# Which mutations make a minibinder better against the DUF4286 family protein from Anaerolineae?

Target, the DUF4286 family protein (possibly one domain of it): MATRPHFIVRMRLDPAYEEAFNHWYNNDYLATLRPIAPLFTDCYRQVSGEGEDKVYLTIYEIKDEASIDEALAVFDREDRQDHRRQWKEWEKKAVKEIDARVFRSHYSW

Starting binder, a 76-residue minibinder: QLLSPEKAANLEGIARYIYRRYGIKPAIFADEDGEYYFRLSPDRGILFPADADAETIADKFRRFFRENEAELRRRQ

Predicted structure:
Amino acid sequence: MATRPHFIVRMRLDPAYEEAFNHWYNNDYLATLRPIAPLFTDCYRQVSGEGEDKVYLTIYEIKDEASIDEALAVFDREDRQDHRRQWKEWEKKAVKEIDARVFRSHYSW
Amino acid sequence: QLLSPEKAANLEGIARYIYRRYGIKPAIFADEDGEYYFRLSPDRGILFPADADAETIADKFRRFFRENEAELRRRQ
């Protein structure tokens, strides 16, 4: 079975805002994305490390390689623009490092 | 394509070890720059930089299993 591509957002957060950011991100930003993003077949977060080494990943599974561009376009939709603005405000305040990349299946057994 | 044959073989060996030890069949995903993500469970994995050496790989696996030990045992 072919494995689906992944869009992965890696973040380090300012500890002063971590709890408030995670609350908004999980319960508003991601929660409102789900019903308008059917080409994301899964979305989960994980955290690793402690203190300054703590890193958050948001992993979006995309339906297939042909869908990558269309899936990612959801973030630019007109009905997502309020959340884009909120994200920019949170990013400036709470996000110390961020990187977002698409990963494609390379090996599975 | 994104990984050298030697690096790909090494990662396959690690994947087989994980399967023997934990009953998990990991999947490997790579980006255009050669970073890769080992998905080890439905909601957990390890992100590796493109230039990770063996020590870095071992440290990340050690941290991952330490942090996720209880959840990984439940999957047995």
């Amino acid at each position: 079975m072919a494995t689906r591509p992944h869009f992965i957002v890696r973040m380090r957060l300012d500890p002063a805002y971590e709890e408030a950011f995670n609350h908004w991100y999980n319960n508003d930003y991601l929660a409102t994305l789900r019903p308008i993003a059917p080409l994301f077949t899964d979305c989960y977060r994980q955290v690793s490390g402690e203190g300054e080494d703590k890193v958050y990943l948001t992993i979006y599974e995309i339906k297939d390689e042909a869908s990558i561009d269309e899936a990612l376009a959801v973030f630019d939709r007109e009905d997502r623009q309020d959340h884009r603005r909120q994200w920019k405000e949170w990013e400036k305040k709470a996000v110390k490092e961020i990187d977002a990349r698409v990963f494609r299946s390379h090996y599975s057994w | 394509q994104l990984l050298s044959p030697e690096k790909a073989a090494n990662l396959e060996g690690i994947a087989r070890y994980i399967y023997r030890r934990y009953g998990i069949k990991p999947a490997i995903f790579a980006d255009e720059d050669g970073e890769y993500y080992f998905r080890l469970s439905p909601d957990r994995g390890i992100l590796f930089p493109a230039d990770a050496d063996a020590e870095t790989i071992a440290d990340k696996f050690r941290r991952f299993f330490r942090e996720n030990e209880a959840e990984l045992r439940r999957r047995q």

The structures and the outcomes here are all computed: each verdict is a predicted change in binding, and nothing has been measured.

## p.Arg39Asn

The mutation p.Arg39Asn, in the binder's second strand, is predicted to destabilize the complex strongly. In the starting design, Arg39 hydrogen-bonds to the target's His6 and Tyr44, lies against Tyr44, and forms salt bridges with the target's Asp42 and Glu61. With Asn39 the model no longer settles on a reliable binding arrangement, so no new contacts can be read. A likely reason is that asparagine is neutral and cannot replace arginine's positive charge beside two acids. The starting design stays the baseline.

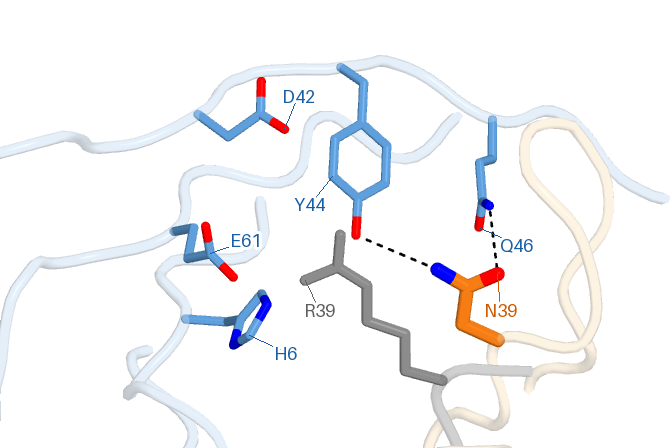
Close-up of p.Arg39Asn, with the old side chain in gray, the new one in orange and the target's His6, Asp42, Tyr44, Gln46 and Glu61 in blue. Throughout, dashed lines are the polar contacts of just the one model drawn; the description keeps to bonds found in a majority of the models.

## p.Tyr36Val

The design carrying p.Tyr36Val comes out ahead in the prediction and becomes the new baseline. Residue 36 is also in the binder's second strand, but it only grazes the target's Phe103, and does so equally as tyrosine or valine. The contacts therefore don't explain the gain. One possibility is that valine, a branched residue at home in strands, suits the binder's own fold better.

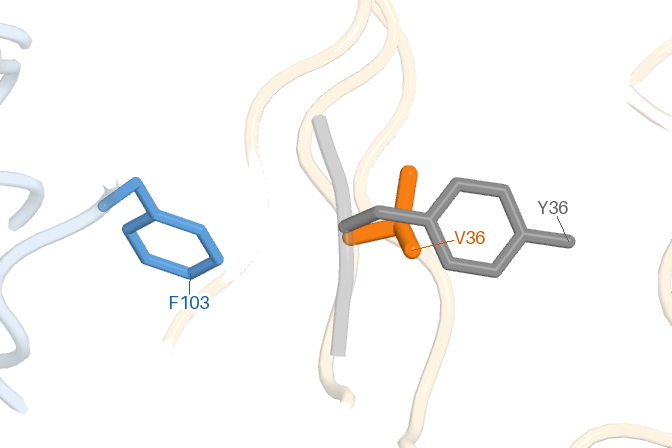
Close-up of p.Tyr36Val beside the target's Phe103.

## p.Ile28Ser/p.Arg39Tyr

Combining p.Ile28Ser with p.Arg39Tyr gives a design expected to be a much weaker binder, so the baseline is unchanged. Ile28, in the binder's first strand, pairs backbone to backbone with the target's His106 and Tyr107 and covers both with its side chain. Arg39 holds the target's His6, Tyr44 and Glu61. The variant has no dependable modelled pose. Serine offers little greasy surface and tyrosine carries no positive charge, so either change could plausibly hurt; the pair cannot say which does.

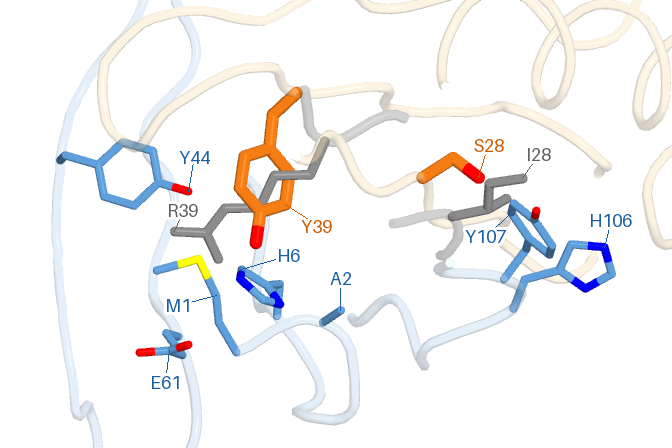
Close-up of p.Ile28Ser/p.Arg39Tyr, with the target's Met1, Ala2, His6, Tyr44, Glu61, His106 and Tyr107.

## p.Asp31Tyr/p.Tyr37His

With p.Asp31Tyr and p.Tyr37His together, the complex is predicted to be strongly destabilized, and the baseline stays. Asp31, in the first strand, forms a salt bridge with the target's Arg101 and touches Phe103. Tyr37, in the second, sits among the target's His6, Ile8, Ile59 and Phe103 and hydrogen-bonds to Tyr44 and Gln46. Again the model offers no trustworthy pose. Histidine is smaller and more polar than tyrosine, which may suit this largely greasy pocket poorly, though the blame can't be divided between the two mutations.

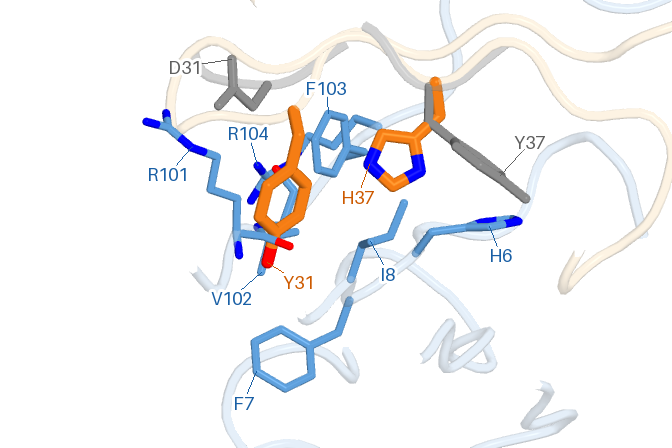
Close-up of p.Asp31Tyr/p.Tyr37His, the variant laid onto the earlier design's pose, with the target's His6, Phe7, Ile8, Arg101, Val102, Phe103 and Arg104.

## p.Asp43Gln/p.Leu47Ile

The design with p.Asp43Gln and p.Leu47Ile falls far behind in the prediction and is not carried forward. Residue 43, in a binder loop, rests on the target's Tyr44 before and after. Leu47, in the third strand, touches the target's Arg10, Leu57 and Phe103; Ile47 keeps the first two but loses Phe103. Elsewhere, the binder's Tyr37 loses its hydrogen bond to Gln46, while the backbone of Pro42 gains one to Tyr44. Isoleucine's different branching may fit Phe103 less well, but these modest shifts hardly account for so large a drop.

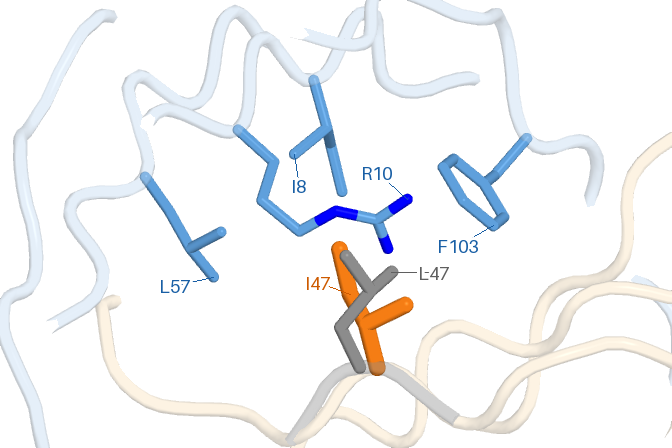
Close-up of p.Leu47Ile, with the target's Ile8, Arg10, Leu57 and Phe103.

## p.Arg39Lys/p.Arg44Lys

Together, p.Arg39Lys and p.Arg44Lys are predicted to stabilize the complex, and this design is the new baseline. Lys39 keeps the hydrogen bonds to the target's His6 and Tyr44 and the salt bridge with Glu61, giving up only arginine's broad contact with Tyr44. Residue 44, in the third strand, stays at the margin, near the target's Gln46. The binder's Pro42 backbone gains a hydrogen bond to Tyr44 as Tyr37 loses its own. Retained positive charge probably explains why lysine is tolerated at 39; the source of the gain is not isolated.

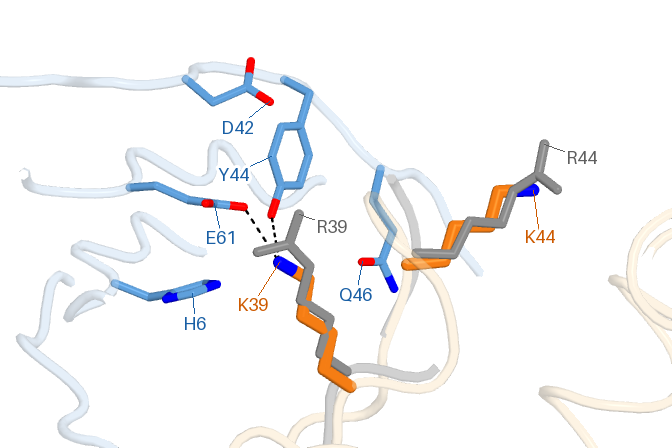
Close-up of p.Arg39Lys/p.Arg44Lys, with the target's His6, Asp42, Tyr44, Gln46 and Glu61.

## p.Ala30Val/p.Glu35Phe

Adding p.Ala30Val and p.Glu35Phe gives an expected stronger binder, which takes over as the baseline. In the first strand, Val30 keeps the backbone pairing with the target's Arg104 and adds side-chain contact with His106. In the second, Glu35 has a salt bridge with the target's Arg101 but also sits near Asp99, a like charge. Phe35 gives up both and still covers Arg101 and Phe103. The binder's Glu67 loses its contacts with Ser48. More nonpolar surface against the target is a reasonable explanation, shared between the two mutations.

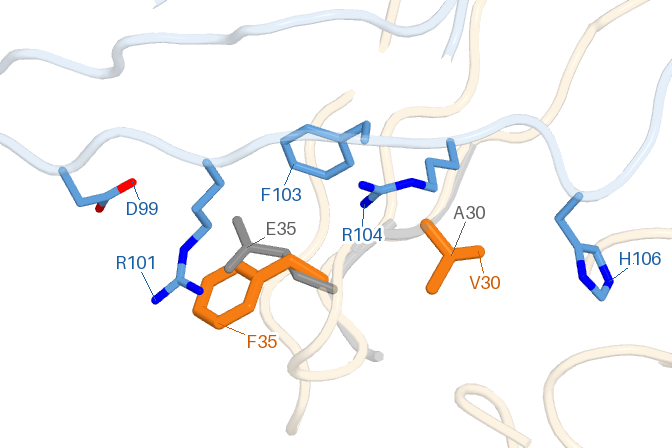
Close-up of p.Ala30Val/p.Glu35Phe, with the target's Asp99, Arg101, Phe103, Arg104 and His106.

## p.Lys25Arg/p.Ala27Asn

For p.Lys25Arg with p.Ala27Asn, the prediction shows no real change, and the baseline is kept. Residue 25, in a loop, lies against the target's Trp109 as either lysine or arginine. Residue 27, at the start of the first strand, goes from a light touch on Tyr107 and Ser108 to fuller contact with Ser108. Arginine probably substitutes well because it is also long and positively charged.

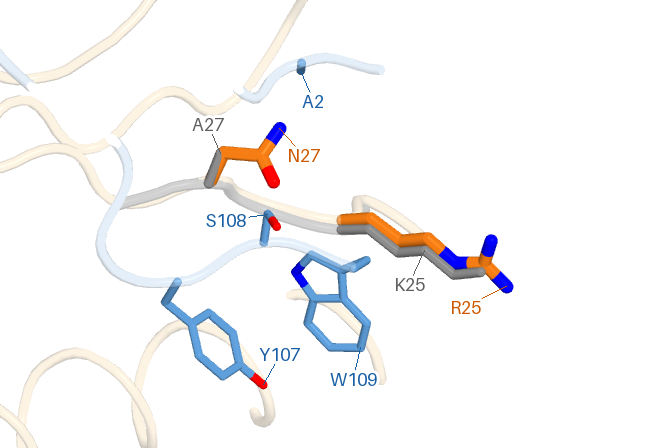
Close-up of p.Lys25Arg/p.Ala27Asn, with the target's Ala2, Tyr107, Ser108 and Trp109.

## p.Arg21Lys

The single mutation p.Arg21Lys is predicted to leave binding essentially where it was, so the baseline stands. Residue 21 is on the binder's first helix and has no lasting contact with the target in either form. The binder's Glu67 picks up a hydrogen bond to the target's Ser48, with no visible benefit. A swap that preserves charge away from the interface would be expected to matter little.

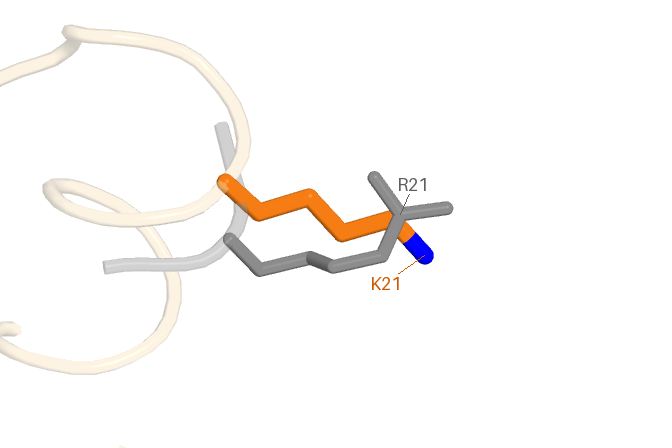
Close-up of p.Arg21Lys, where no target residue is close enough to be drawn.

## p.Phe35Asp/p.Arg62Asp

With p.Phe35Asp and p.Arg62Asp, the design is expected to be a weaker binder, and the baseline holds. Asp35 still touches the target's Arg101 and Phe103 and forms a salt bridge with Arg101, but the binder's Asp33 loses its own bridge to that arginine. Tyr37 gains a hydrogen bond to Tyr44. Residue 62, on the second helix, has no steady partner on the target before or after. The loss of phenylalanine's large nonpolar surface may outweigh the new charge pair, though p.Arg62Asp could contribute too.

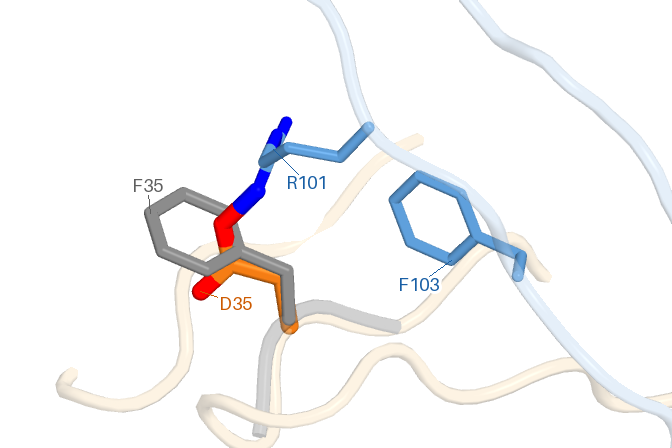
Close-up of p.Phe35Asp, with the target's Arg101 and Phe103.

## p.Lys25Arg/p.Asp31Ser

The pair p.Lys25Arg and p.Asp31Ser comes out level with the baseline, which remains in place. Arg25 again covers the target's Trp109. Ser31 still touches Arg101 and Phe103 but loses the salt bridge with Arg101. The binder's Asp33 now leans on Arg101 as well, Tyr37 gains a hydrogen bond to Tyr44, and Ala15 loses contact with Tyr107. Asp33 still supplies a negative charge to Arg101, which may be why losing the one at 31 costs so little.

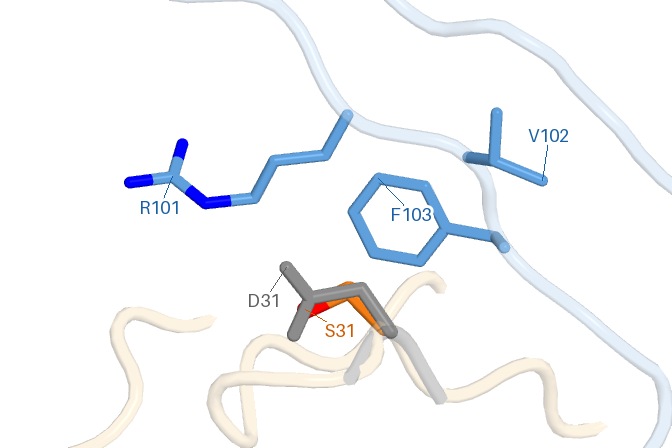
Close-up of p.Asp31Ser, with the target's Arg101, Val102 and Phe103.

## p.Tyr37Phe

Replacing one hydroxyl, p.Tyr37Phe is predicted to be neutral, and the baseline does not move. Phe37 loses the hydrogen bond to the target's Gln46 but keeps every packing partner: His6, Ile8, Ile59 and Phe103. Glu67 gains a hydrogen bond to Ser48. The aromatic ring therefore seems to matter more here than the hydroxyl.

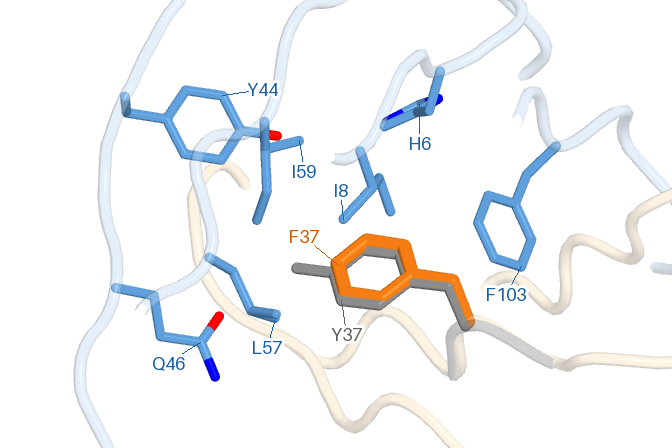
Close-up of p.Tyr37Phe, with the target's His6, Ile8, Tyr44, Gln46, Leu57, Ile59 and Phe103.

## p.Glu32Phe

The mutation p.Glu32Phe is predicted to destabilize the complex severely, so the baseline is retained. Glu32, in the loop after the first strand, has only a faint contact with the target's Val102. Phe32 lies against Arg104, Tyr37 adds contact with Leu57, and Glu67 gains a hydrogen bond to Ser48. On contacts alone this should look favorable, so they don't explain the result. Exchanging a charged loop residue for a bulky greasy one may carry a cost that the contacts don't show.

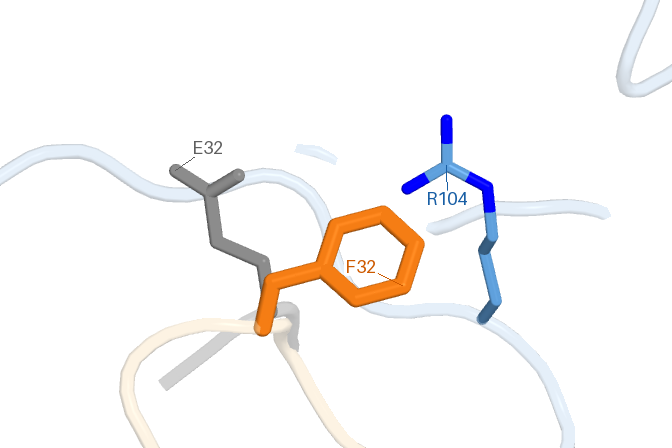
Close-up of p.Glu32Phe, with the target's Arg104.

## p.Asp31Ser/p.Asp33Glu

Joining p.Asp31Ser to p.Asp33Glu makes no appreciable difference in the prediction, and the baseline continues. Ser31 again loses the salt bridge but still touches the target's Arg101 and Phe103. Glu33, in the neighboring loop, keeps the salt bridge with Arg101 and adds packing against it, while Tyr37 gains a hydrogen bond to Tyr44. One acid facing Arg101 appears to be enough.

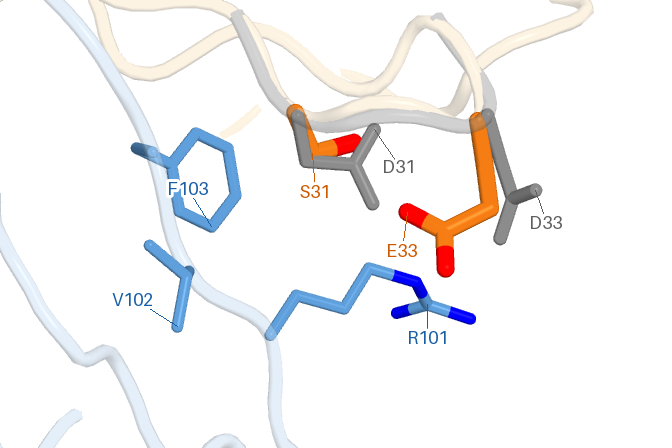
Close-up of p.Asp31Ser/p.Asp33Glu, with the target's Arg101, Val102 and Phe103.

## p.Ala27Glu

On its own, p.Ala27Glu is expected to bind about as well as the baseline, which is kept. Ala27 lightly touches the target's Tyr107 and Ser108; Glu27 does the same and also brushes Thr3. Such slight contacts probably leave the side chain's identity with little influence.

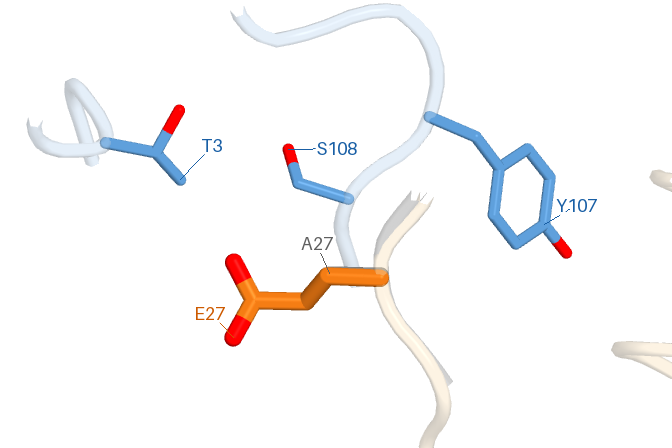
Close-up of p.Ala27Glu, with the target's Thr3, Tyr107 and Ser108.

## p.Glu12Phe/p.Gly45His

The combination of p.Glu12Phe and p.Gly45His lands far behind the baseline in the prediction and is dropped. Glu12, on the first helix, hydrogen-bonds to the target's His106 and lies against Tyr107. Gly45, in the third strand, hydrogen-bonds to Gln46 through its backbone. The variant yields no pose worth reading. Phenylalanine cannot make glutamate's side-chain hydrogen bond, and histidine adds bulk where glycine has none; either could be responsible.

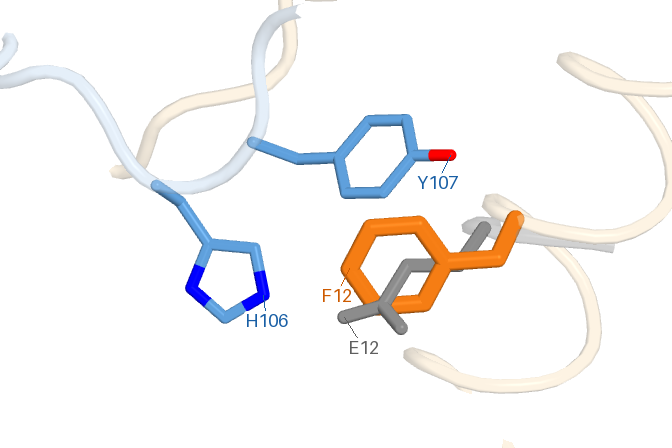
Close-up of p.Glu12Phe, the variant laid onto the earlier design's pose, with the target's His106 and Tyr107.

## p.Ala27Arg/p.Ile28Leu

With p.Ala27Arg and p.Ile28Leu, the complex is predicted to be destabilized, and the baseline stays. Arg27 only brushes the target's Thr3. Leu28 keeps its backbone pairing and packing with His106 but loses both with Tyr107. The binder's Glu12 and Ala15 also lose their contacts there. Leucine is as greasy as isoleucine, so its different shape may be what disturbs this edge, although Arg27 cannot be excluded.

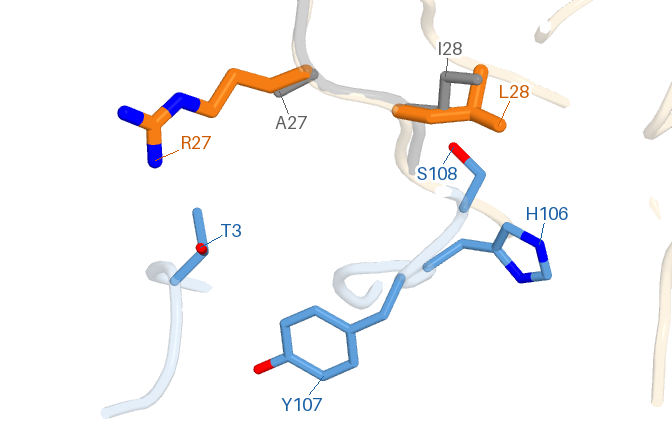
Close-up of p.Ala27Arg/p.Ile28Leu, with the target's Thr3, His106, Tyr107 and Ser108.

## p.Leu3Asn/p.Lys25Ala

The design with p.Leu3Asn and p.Lys25Ala is expected to be a weaker binder, leaving the baseline as it was. Leu3, in a loop, covers the target's His106, and Asn3 loses that contact. Ala25 scarcely reaches Trp109, and the neighboring Pro26 loses both its packing and its backbone hydrogen bond there. New contacts from Arg63 and Glu67 with Gly49 and Ser48 don't make up for it. Less side-chain surface over His106 and Trp109 is the likely cause, with the two mutations' shares unknown.

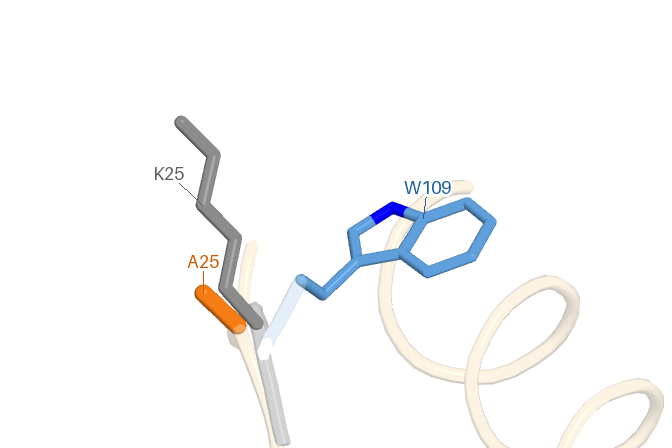
Close-up of p.Lys25Ala, with the target's Trp109.

## The overall best design

The best design carries p.Tyr36Val, p.Arg39Lys/p.Arg44Lys and p.Ala30Val/p.Glu35Phe, and it is predicted to bind far more strongly than the starting design, with a confident modelled interface.

Final binder: QLLSPEKAANLEGIARYIYRRYGIKPAIFVDEDGFVYFKLSPDKGILFPADADAETIADKFRRFFRENEAELRRRQ

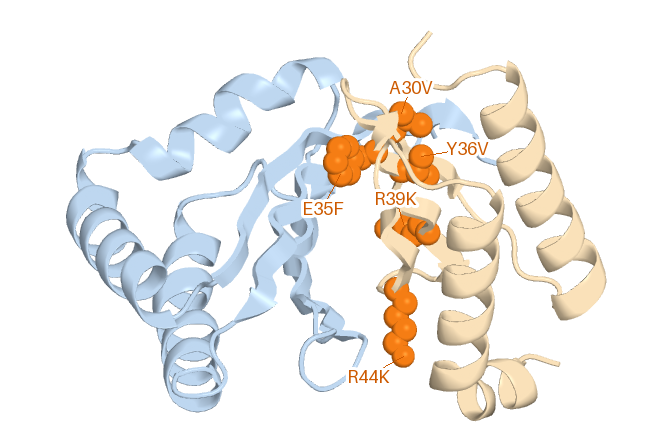
The whole final complex, with the target in pale blue, the binder in pale orange and the side chains that differ from the start as orange spheres.

## What this target wants from a binder

The predictions favor a positive charge at binder position 39, facing the target's Glu61, His6 and Tyr44: lysine is accepted, while neutral asparagine fails alone and tyrosine fails in a pair. At 37 they favor an aromatic ring among His6, Ile8, Ile59 and Phe103, with the hydroxyl optional and histidine suspect. Position 35 seems to prefer phenylalanine over an acid against Arg101 and Phe103, though every test there came with a second mutation.

Near Arg101, an acid at 33 appears sufficient, and serine is tolerated at 31. In the first strand, isoleucine at 28 looks worth keeping beside His106 and Tyr107, and valine at 30 is a reasonable choice. A long, positively charged residue at 25 suits Trp109, and leucine at 3 suits His106, but their shortened or polar replacements were only tried together. Leucine at 47, glutamate at 12 and glycine at 45 are best left alone, again on evidence from paired mutations.

The clearest thing to avoid is phenylalanine at 32, which gains a contact and still does badly. Position 36 teaches the reverse, since valine helps there without any new contact. Counting contacts is therefore not enough to judge a mutation against this target.